An antibody Fv against a LuxR C-terminal-related transcriptional regulator

The site on this LuxR C-terminal-related transcriptional regulator, from the Rhizobium/Agrobacterium group, posed a problem of mixed chemistry. Its helices placed nonpolar side chains beside charges of both signs, and a short loop exposed polar groups that a binder would have to take over from water. All structures and binding changes described here were computed, not measured.

Target sequence: MSSSYAQFLLSPPQQHEKLDVADEAIVQLLIEGATAKEIAETLSVSARTVEHRIERLKTRYGARNTVHLIAMLVTAHAEKMAEPKQG

Starting Fv: VH: QVQLQESGPGLVKPSETLSVTCTVSGGSISSSRQSWGWIRQPPGKGLEWIGSILSGKFAIYNPSLKSRVTISVDTSKNQFSLKLSSVTAADTAVYYCAREFKGTGPYGGSYDASAFAHWGQGTLVTVSS VL: DIQMTQSPSTLSASVGDSVTITCRASQSVYDDLAWYQQKPGKAPKLLIYKASNLYSGVPSRFSGSGSGTEFTLTISSLQPDDFATYYCQQNEDFTATFGQGTKLEIK

Computed backbone of the complex, before any changes:
């Protein structure tokens, strides 16, 4: 485990708050590689709605752009999936 | 005109899985611009949204029920179904399926003004020993 | 999660009266608010979508207003058919949260 991941995960408490249903859906689709237009089509909402929520997510995570946000989200997701499992 | 009809078991024992199916006619369940929902109403109480399937493929759920609920689609039968696991007496309700109406918003697109305009008649499911 | 609170819970009125029902959201839902009418043993019927737009076939004595966190449904010149339960519902966060309902009873 890289120490840079641990430092990133120890950022301010808002990183531990649950996303609302809309942001959770958008994050799931961003991690799967969907564009904002594809997300809007899949979720049956306007592209403007999707873009507005992505901008809010970029602010929340301190991302410079959408590519940076996706990289942050993929890294956090991969670390969560790599957590030890016990029977 | 879109028509929806629920079918369900009537009676389910506690701890088992409740299953209700909505059959759609007059439209395709798999349409990429249509969203379909499950709403329930305990006798004498208010409406509670359970979840929806968006564009025939993306499910979203009420956070309070998410751990127990699955919504699925059978395109060959033009149906979508609700499964609710580990039921208790609190899950006794009339179960409705519904289709979202997509109005036109000021910035375009039928996706911005969502509400449930087409409802089934509802089916009562009672959870009892 | 967004909470929707309706007031009053029960309202008594006479045919010919005008009544107002209020719905409050725990956070801004912009104009993503719908109103429904429900009679006993029947499915809800959509009345108003996007806070103020009258759904097709709904009489013009029904009107909706508001934005953000506070919304109203007004029914002018009540008819016998209007005595029912009314629900608001938001969908700003892609969920469909209903208010607890307002029962409109004949006085």
């Amino acid at each position: 485990m890289s120490s840079s991941y641990a430092q990133f995960l120890l950022s301010p408490p808002q990183q531990h708050e649950k996303l609302d249903v809309a942001d959770e859906a958008i994050v799931q689709l961003l991690i799967e590689g969907a564009t904002a237009k594809e997300i809007a089509e899949t979720l049956s909402v306007s592209a403007r709605t999707v873009e507005h929520r992505i901008e809010r997510l970029k602010t929340r995570y301190g991302a410079r752009n959408t590519v940076h946000l996706i990289a942050m989200l993929v890294t956090a997701h991969a670390e969560k999936m790599a957590e030890p499992k016990q029977g | 005109q879109v028509q929806l009809q629920e079918s369900g078991p009537g009676l389910v024992k506690p701890s088992e899985t409740l299953s209700v199916t909505c059959t759609v006619s007059g439209g395709s369940i798999s349409s990429s611009r249509q969203s379909w929902g499950w709403i329930r109403q305990p006798p004498g109480k208010g409406l509670e949204w359970i979840g929806s399937i968006l564009s025939g493929k993306f499910a979203i759920y009420n956070p309070s029920l998410k751990s127990r609920v699955t919504i699925s689609v059978d395109t060959s039968k033009n149906q979508f179904s609700l499964k609710l696991s580990s039921v208790t007496a609190a899950d006794t309700a009339v179960y409705y399926c519904a289709r979202e109406f997509k109005g036109t918003g000021p910035y375009g697109g039928s996706y911005d003004a969502s509400a449930f305009a087409h409802w089934g008649q509802g089916t009562l499911v009672t959870v009892s020993s | 999660d967004i909470q929707m609170t309706q007031s009053p819970s029960t309202l008594s009125a006479s045919v010919g009266d005008s009544v107002t029902i209020t719905c409050r959201a725990s956070q801004s839902v912009y104009d993503d608010l719908a109103w429904y009418q429900q009679k006993p043993g029947k499915a809800p019927k959509l009345l108003i979508y996007k806070a103020s737009n009258l759904y097709s076939g709904v009489p013009s004595r029904f009107s909706g207003s508001g934005s953000g966190t506070e919304f109203t449904l007004t029914i002018s010149s009540l008819q016998p058919d209007d005595f029912a339960t009314y629900y608001c519902q938001q969908n700003e966060d892609f969920t469909a949260t209903f208010g607890q309902g307002t029962k409109l009873e004949i006085k």

Residues were numbered sequentially along each chain. HC and LC mark the binder's heavy and light chains, and unprefixed residues belong to the target. Each mutant was made from, and compared with, the best design so far, the incumbent.

Computationally, the mutant carrying HC I60F and LC F94M bound far less favorably than the starting design. HC I60 had rested against V21, and LC F94 against A22, L43, V45 and T49. The mutant could not be placed reliably, so neither swap could be singled out.

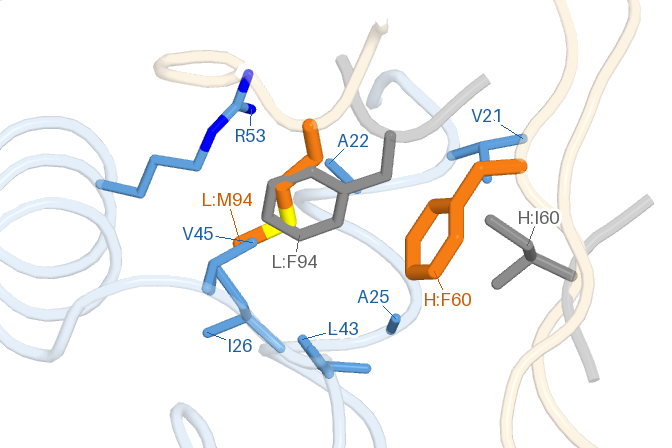
LC F94M and HC I60F near target V21, A22, L43 and V45, with old side chains gray, new ones orange and target residues blue. Throughout, dashed lines are the polar contacts of just the one model drawn; some don't hold up in repeat predictions, and the text doesn't count them.

With HC S55G and HC D112E, binding was expected to stay about level. The binder shifted, and glycine replaced the serine's hydrogen bonds with one between its backbone and that of T42. Glutamate lost the aspartate's bonds to S46, perhaps offset by new contacts elsewhere. The starting design remained the incumbent.

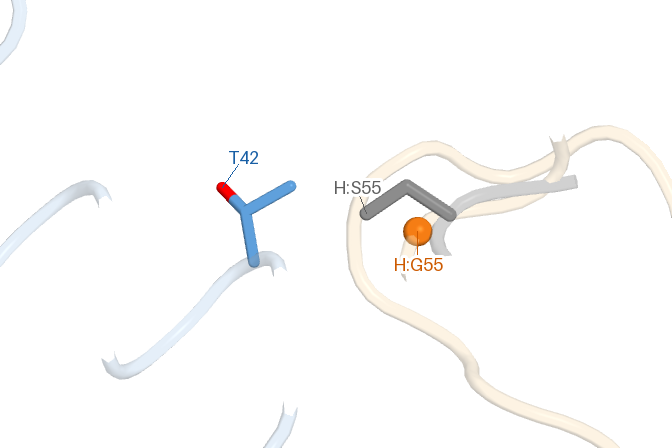
HC S55G beside target T42, with the old binder superposed on the new pose.

HC K57R merited a look because it improved predicted binding. Lysine had only grazed T42, whereas arginine formed a salt bridge with E32 in a shifted pose, plausibly through its longer reach and broader charged group. HC E100 and HC K102 gained hydrogen bonds to S44, although HC K66 lost its bridge to E24. This mutant became the incumbent.

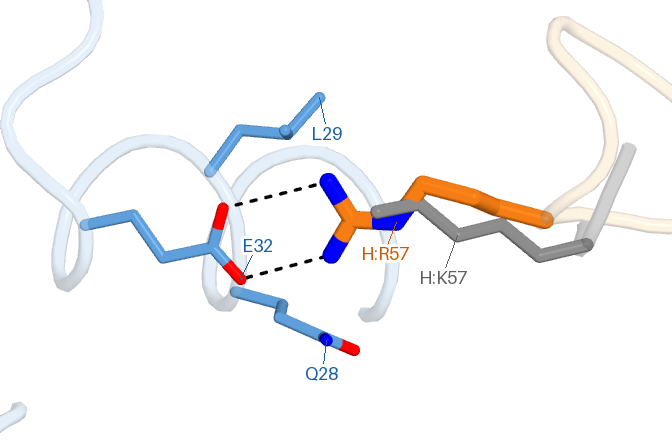
HC K57R near target Q28, L29 and E32, with the old binder superposed on the new pose.

Introducing HC D112N left modelled affinity about the same. Aspartate had leaned on V45, while asparagine met A40 and E41 and bonded backbone to backbone with V45. A lost bond between HC K102 and S44 may have cancelled any gain, and the swap was not kept.

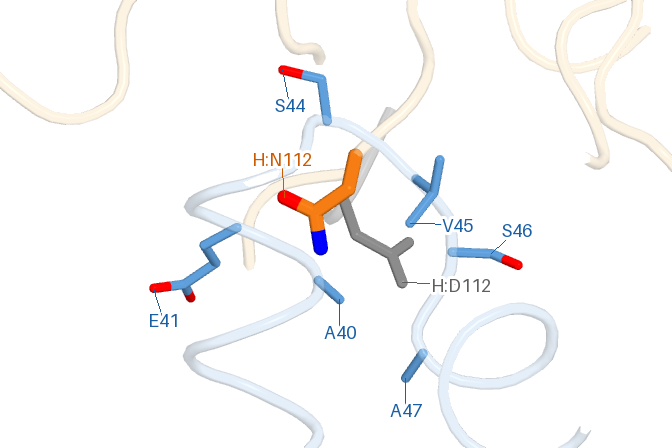
HC D112N near target A40, E41 and V45.

In the calculation, the binder carrying HC R33K and HC D112E bound more favorably than the incumbent and replaced it. Lysine preserved the arginine's salt bridge to E41, and glutamate left V45 to brush S46. Meanwhile HC Y111 gained contact with A40 and V45, including a hydrogen bond to the latter's backbone. The benefit may therefore have been indirect, and could not be assigned to either swap.

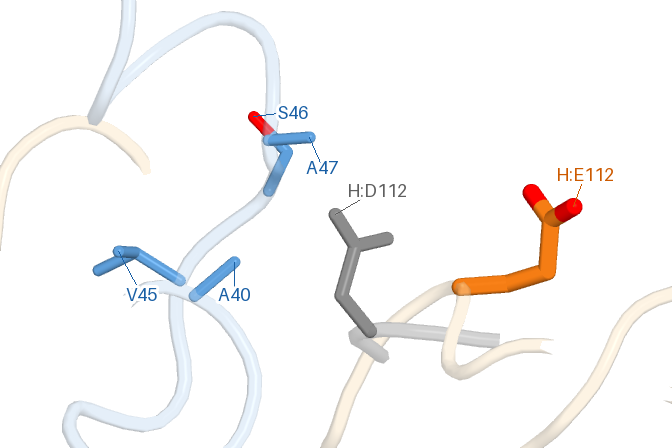
HC D112E near target V45 and S46.

Once HC S55Y, HC R57Y and LC E92A were combined, binding was expected to fall sharply. No dependable pose emerged. The old residues had bonded to T42, E32 and T49 respectively, so several polar links were put at risk together.

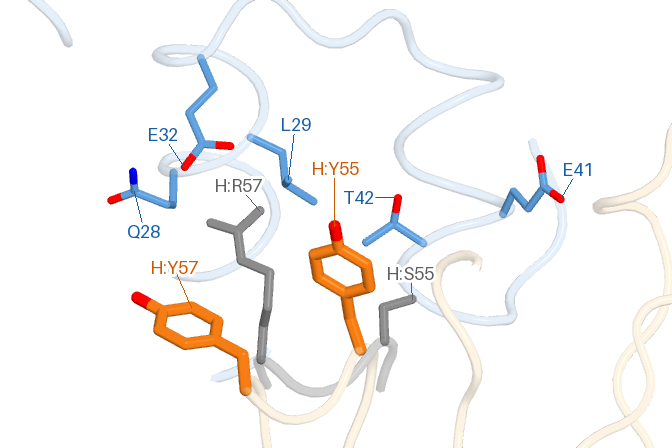
HC S55Y and HC R57Y near target E32 and T42, superposed on the earlier pose.

The combination of HC L54Q, HC S55G and HC I60F was of interest because it improved predicted binding. Glutamine retained the leucine's contact with L43 and added hydrogen bonds to that residue's backbone and to S44, apparently suiting this partly polar surface. Glycine bonded to the T42 backbone, as serine had, and phenylalanine extended the isoleucine's coverage from V21 to A22. All three were carried forward, their separate contributions unresolved.

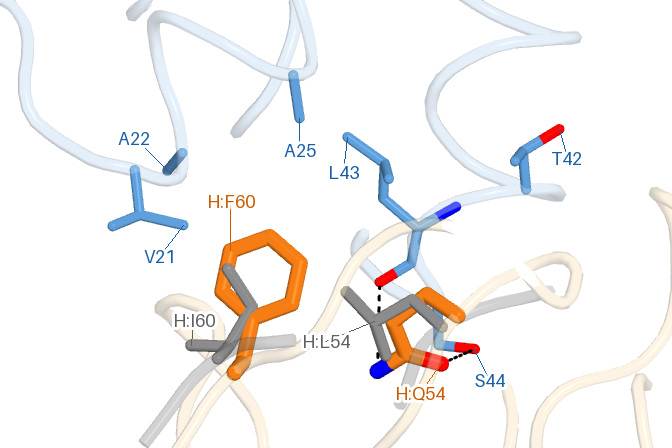
HC L54Q and HC I60F near target V21, A22, L43 and S44.

Introducing HC R57Y, HC F60L and HC S114N greatly lowered computed affinity. The old residues had respectively bridged to E32, covered V21 and A22, and skimmed S44. Losing the charge was a plausible cause, but the new structure was too uncertain to tell.

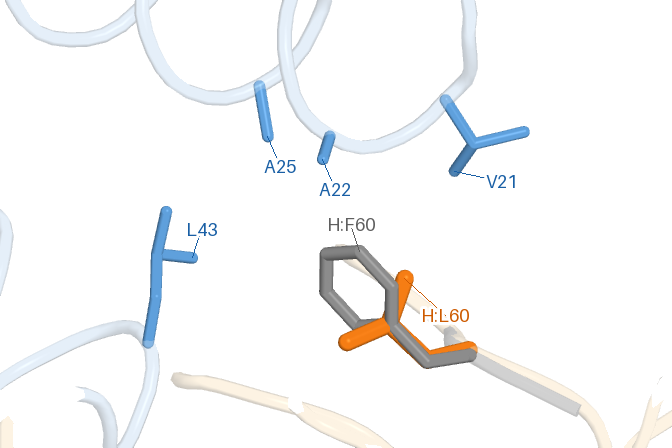
HC F60L near target V21 and A22, superposed on the earlier pose.

Computationally, the mutant bearing HC S110Q, LC Y30W and LC F94N bound far worse than the incumbent. HC S110 had scarcely reached K37, LC Y30 had lain against R48, and LC F94 had covered the patch around L43 and V45. Without a credible pose, the new contacts remained unknown.

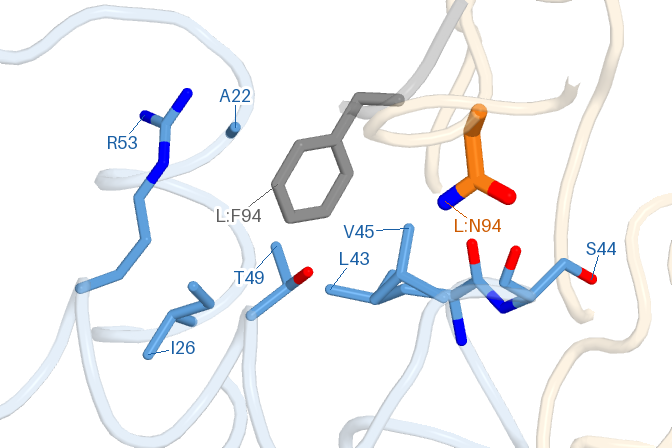
LC F94N near target A22, L43 and V45, superposed on the earlier pose.

With HC S32G and LC E92Y, binding was expected to decrease. Glycine gave up only a marginal contact with T42. Tyrosine stayed against T49 and hydrogen-bonded to H52, but forfeited the glutamate's salt bridge to R48. That loss, along with HC bonds to S44, may have outweighed the gains.

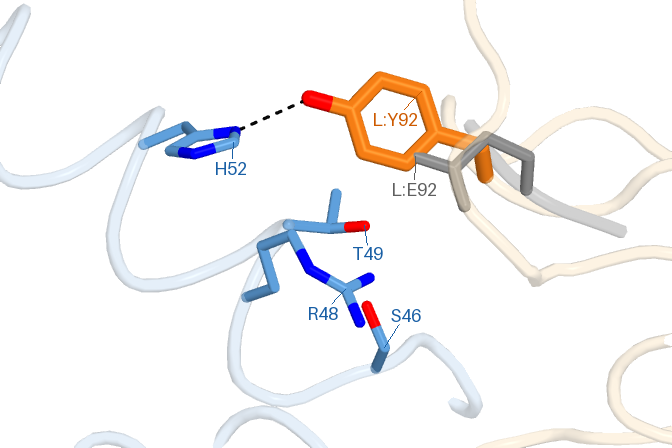
LC E92Y near target R48, T49 and H52.

The pairing of LC D32Y and LC F94N deserved attention because it severely impaired predicted binding. Tyrosine exchanged a salt bridge to R48 for contact with S46, and asparagine retained only V45 from the phenylalanine's broad footprint. LC E92 and LC D93 also lost their bridges, suggesting that both charge pairing and nonpolar burial suffered.

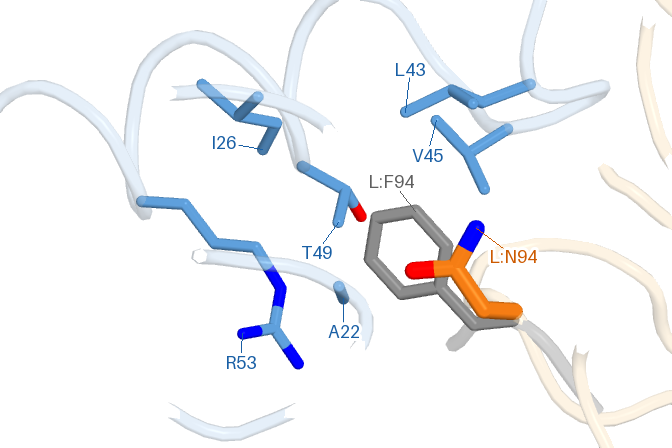
LC F94N near target A22, L43, V45 and R53.

Introducing HC G55H and LC N91Y lowered modelled affinity steeply. Histidine lay against T42 without the glycine's backbone bond, and tyrosine lost the asparagine's faint contacts with S44 and V45. HC S35 and HC Y111 also lost bonds to the target backbone, possibly because added bulk disturbed the fit.

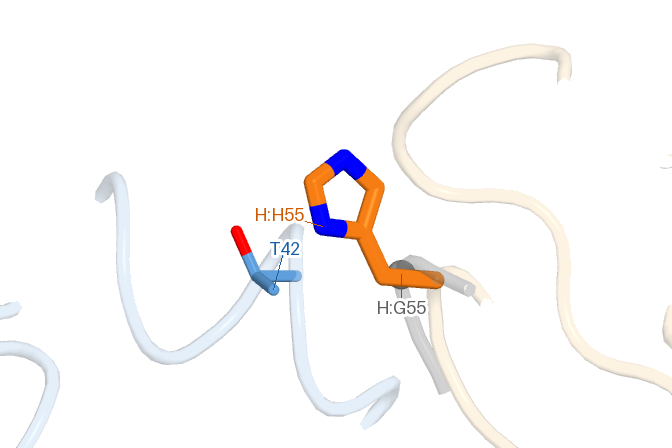
HC G55H beside target T42.

As computed, the binder carrying HC S32D, HC S35Y and HC G55V bound much less favorably. HC S32 had been peripheral, but HC S35 had hydrogen-bonded to T42 and S44, and HC G55 to T42. Larger residues may have crowded this close approach, although no trustworthy pose was available to show it.

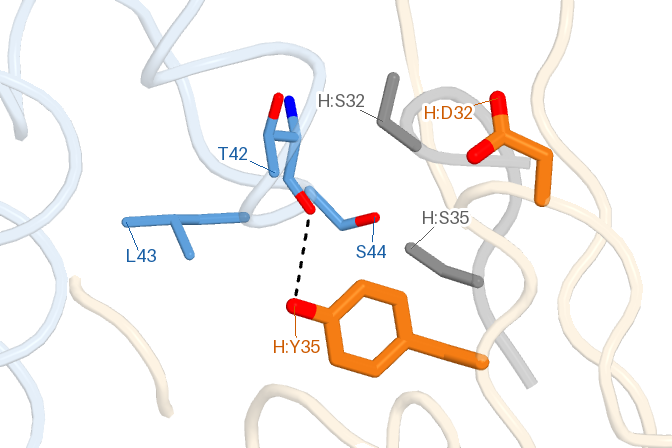
HC S35Y and HC S32D near target T42, L43 and S44.

Once LC Y30R and LC F94Q were made, binding was expected to drop substantially. Arginine hydrogen-bonded to S46 and T49 but brought positive charge close to R48, where tyrosine had rested. Glutamine, like asparagine before it, kept only V45 of the phenylalanine's partners. Repulsion and lost burial could both have contributed.

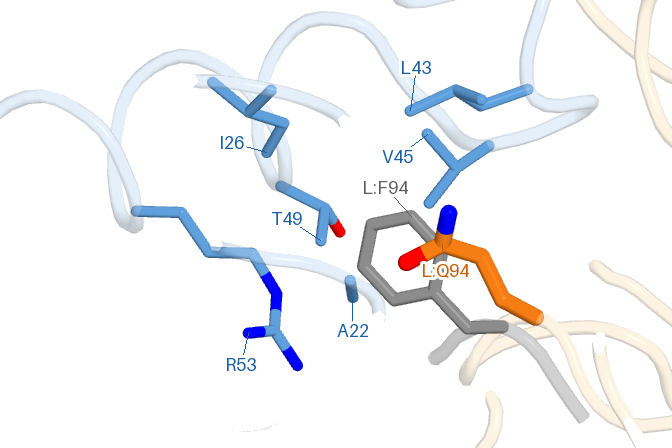
LC F94Q near target A22, L43, V45 and R53.

HC R57H was worth examining because it impaired predicted binding. The shorter, largely neutral histidine lost the salt bridge to E32 and only grazed Q28. Together with the earlier lysine comparison, this suggested that the position needed both charge and reach.

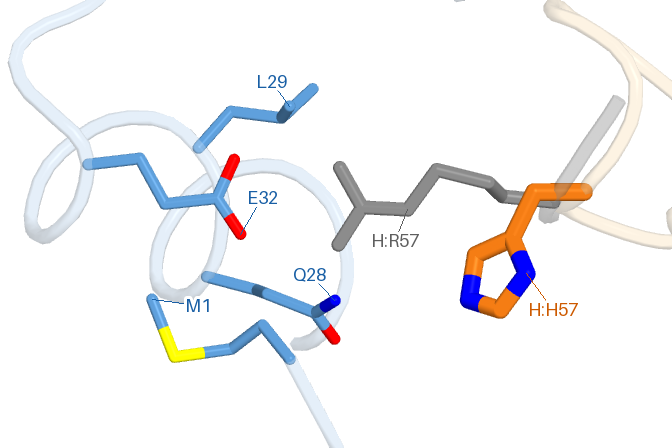
HC R57H near target Q28, L29 and E32.

Introducing HC R57K, HC E100S and HC Y111R greatly reduced expected affinity. Lysine hardly reached E32, and serine lost the glutamate's bond to S44. Arginine merely skirted A40 and E41, where tyrosine had packed while bonding to the V45 backbone. Any of these losses could have mattered.

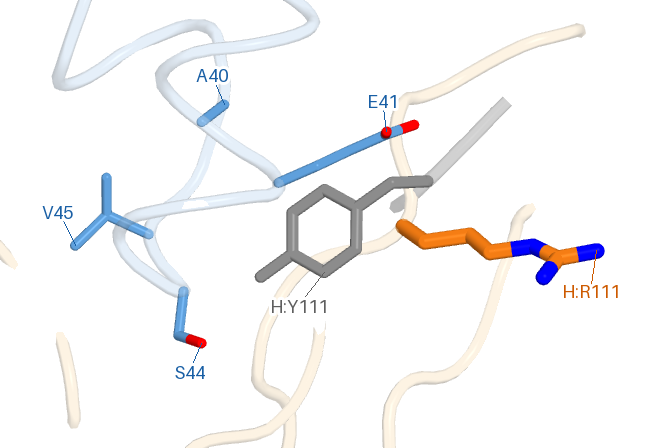
HC Y111R near target A40, E41 and V45.

Computationally, the HC G108K mutant bound comparably to the incumbent and was not retained. Neither glycine nor lysine made lasting contact with the target, which probably explained the tolerance.

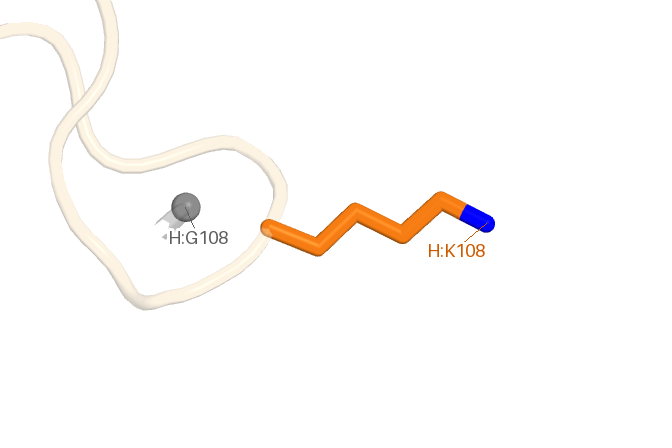
HC G108K, with the old binder superposed on the new pose and no target residue near enough to draw.

With HC F58M, binding was expected to decrease sharply. Methionine still met A25, L29 and L43 but no longer Q28, and HC S35 and HC Q54 lost bonds to the target backbone. These modest changes did not fully explain so large a fall, though the rigid ring may have braced its neighbors.

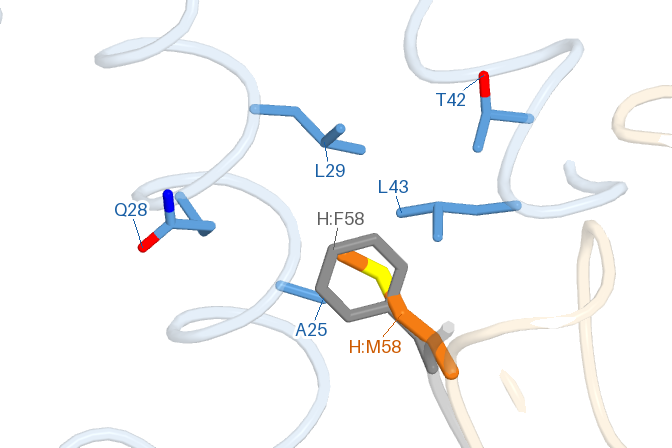
HC F58M near target A25, Q28, L29 and L43.

The best design overall carried six HC swaps, R33K, L54Q, S55G, K57R, I60F and D112E, with the LC unchanged. Its interface was modelled with confidence, and it was predicted to bind far better than the start.

Final Fv: VH: QVQLQESGPGLVKPSETLSVTCTVSGGSISSSKQSWGWIRQPPGKGLEWIGSIQGGRFAFYNPSLKSRVTISVDTSKNQFSLKLSSVTAADTAVYYCAREFKGTGPYGGSYEASAFAHWGQGTLVTVSS VL: DIQMTQSPSTLSASVGDSVTITCRASQSVYDDLAWYQQKPGKAPKLLIYKASNLYSGVPSRFSGSGSGTEFTLTISSLQPDDFATYYCQQNEDFTATFGQGTKLEIK

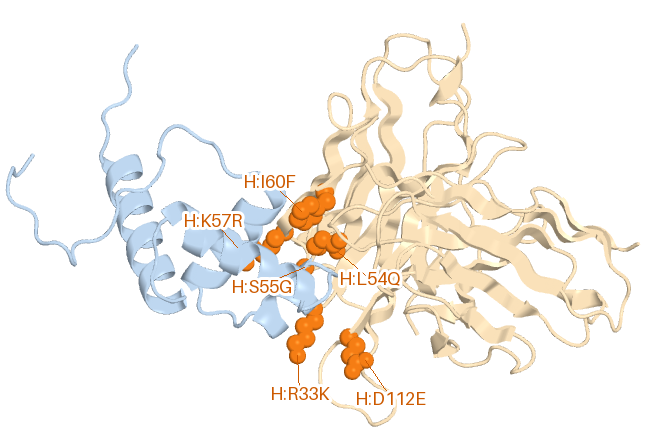
The final complex, with the target pale blue, the binder pale orange and side chains differing from the start as orange spheres.

Taken together, the predictions favored aromatic cover for the target's nonpolar surface. The evidence was clearest for HC F58, while LC F94 and HC F60 were tested only alongside other swaps. They also favored complementary charges, above all arginine at HC 57 facing E32, with acidic LC D32, LC E92 and LC D93 facing R48 and R53. Along T42 to V45, the preferred design offered small residues at HC 35 and HC 55, and hydrogen bonds from HC Q54, HC E100, HC K102 and HC Y111. The changes to avoid, on these predictions, were shorter side chains at HC 57 and loss of the ring at HC 58, and, less certainly, polar amides at LC 94, bulk beside T42 and loss of the acidic partners of R48.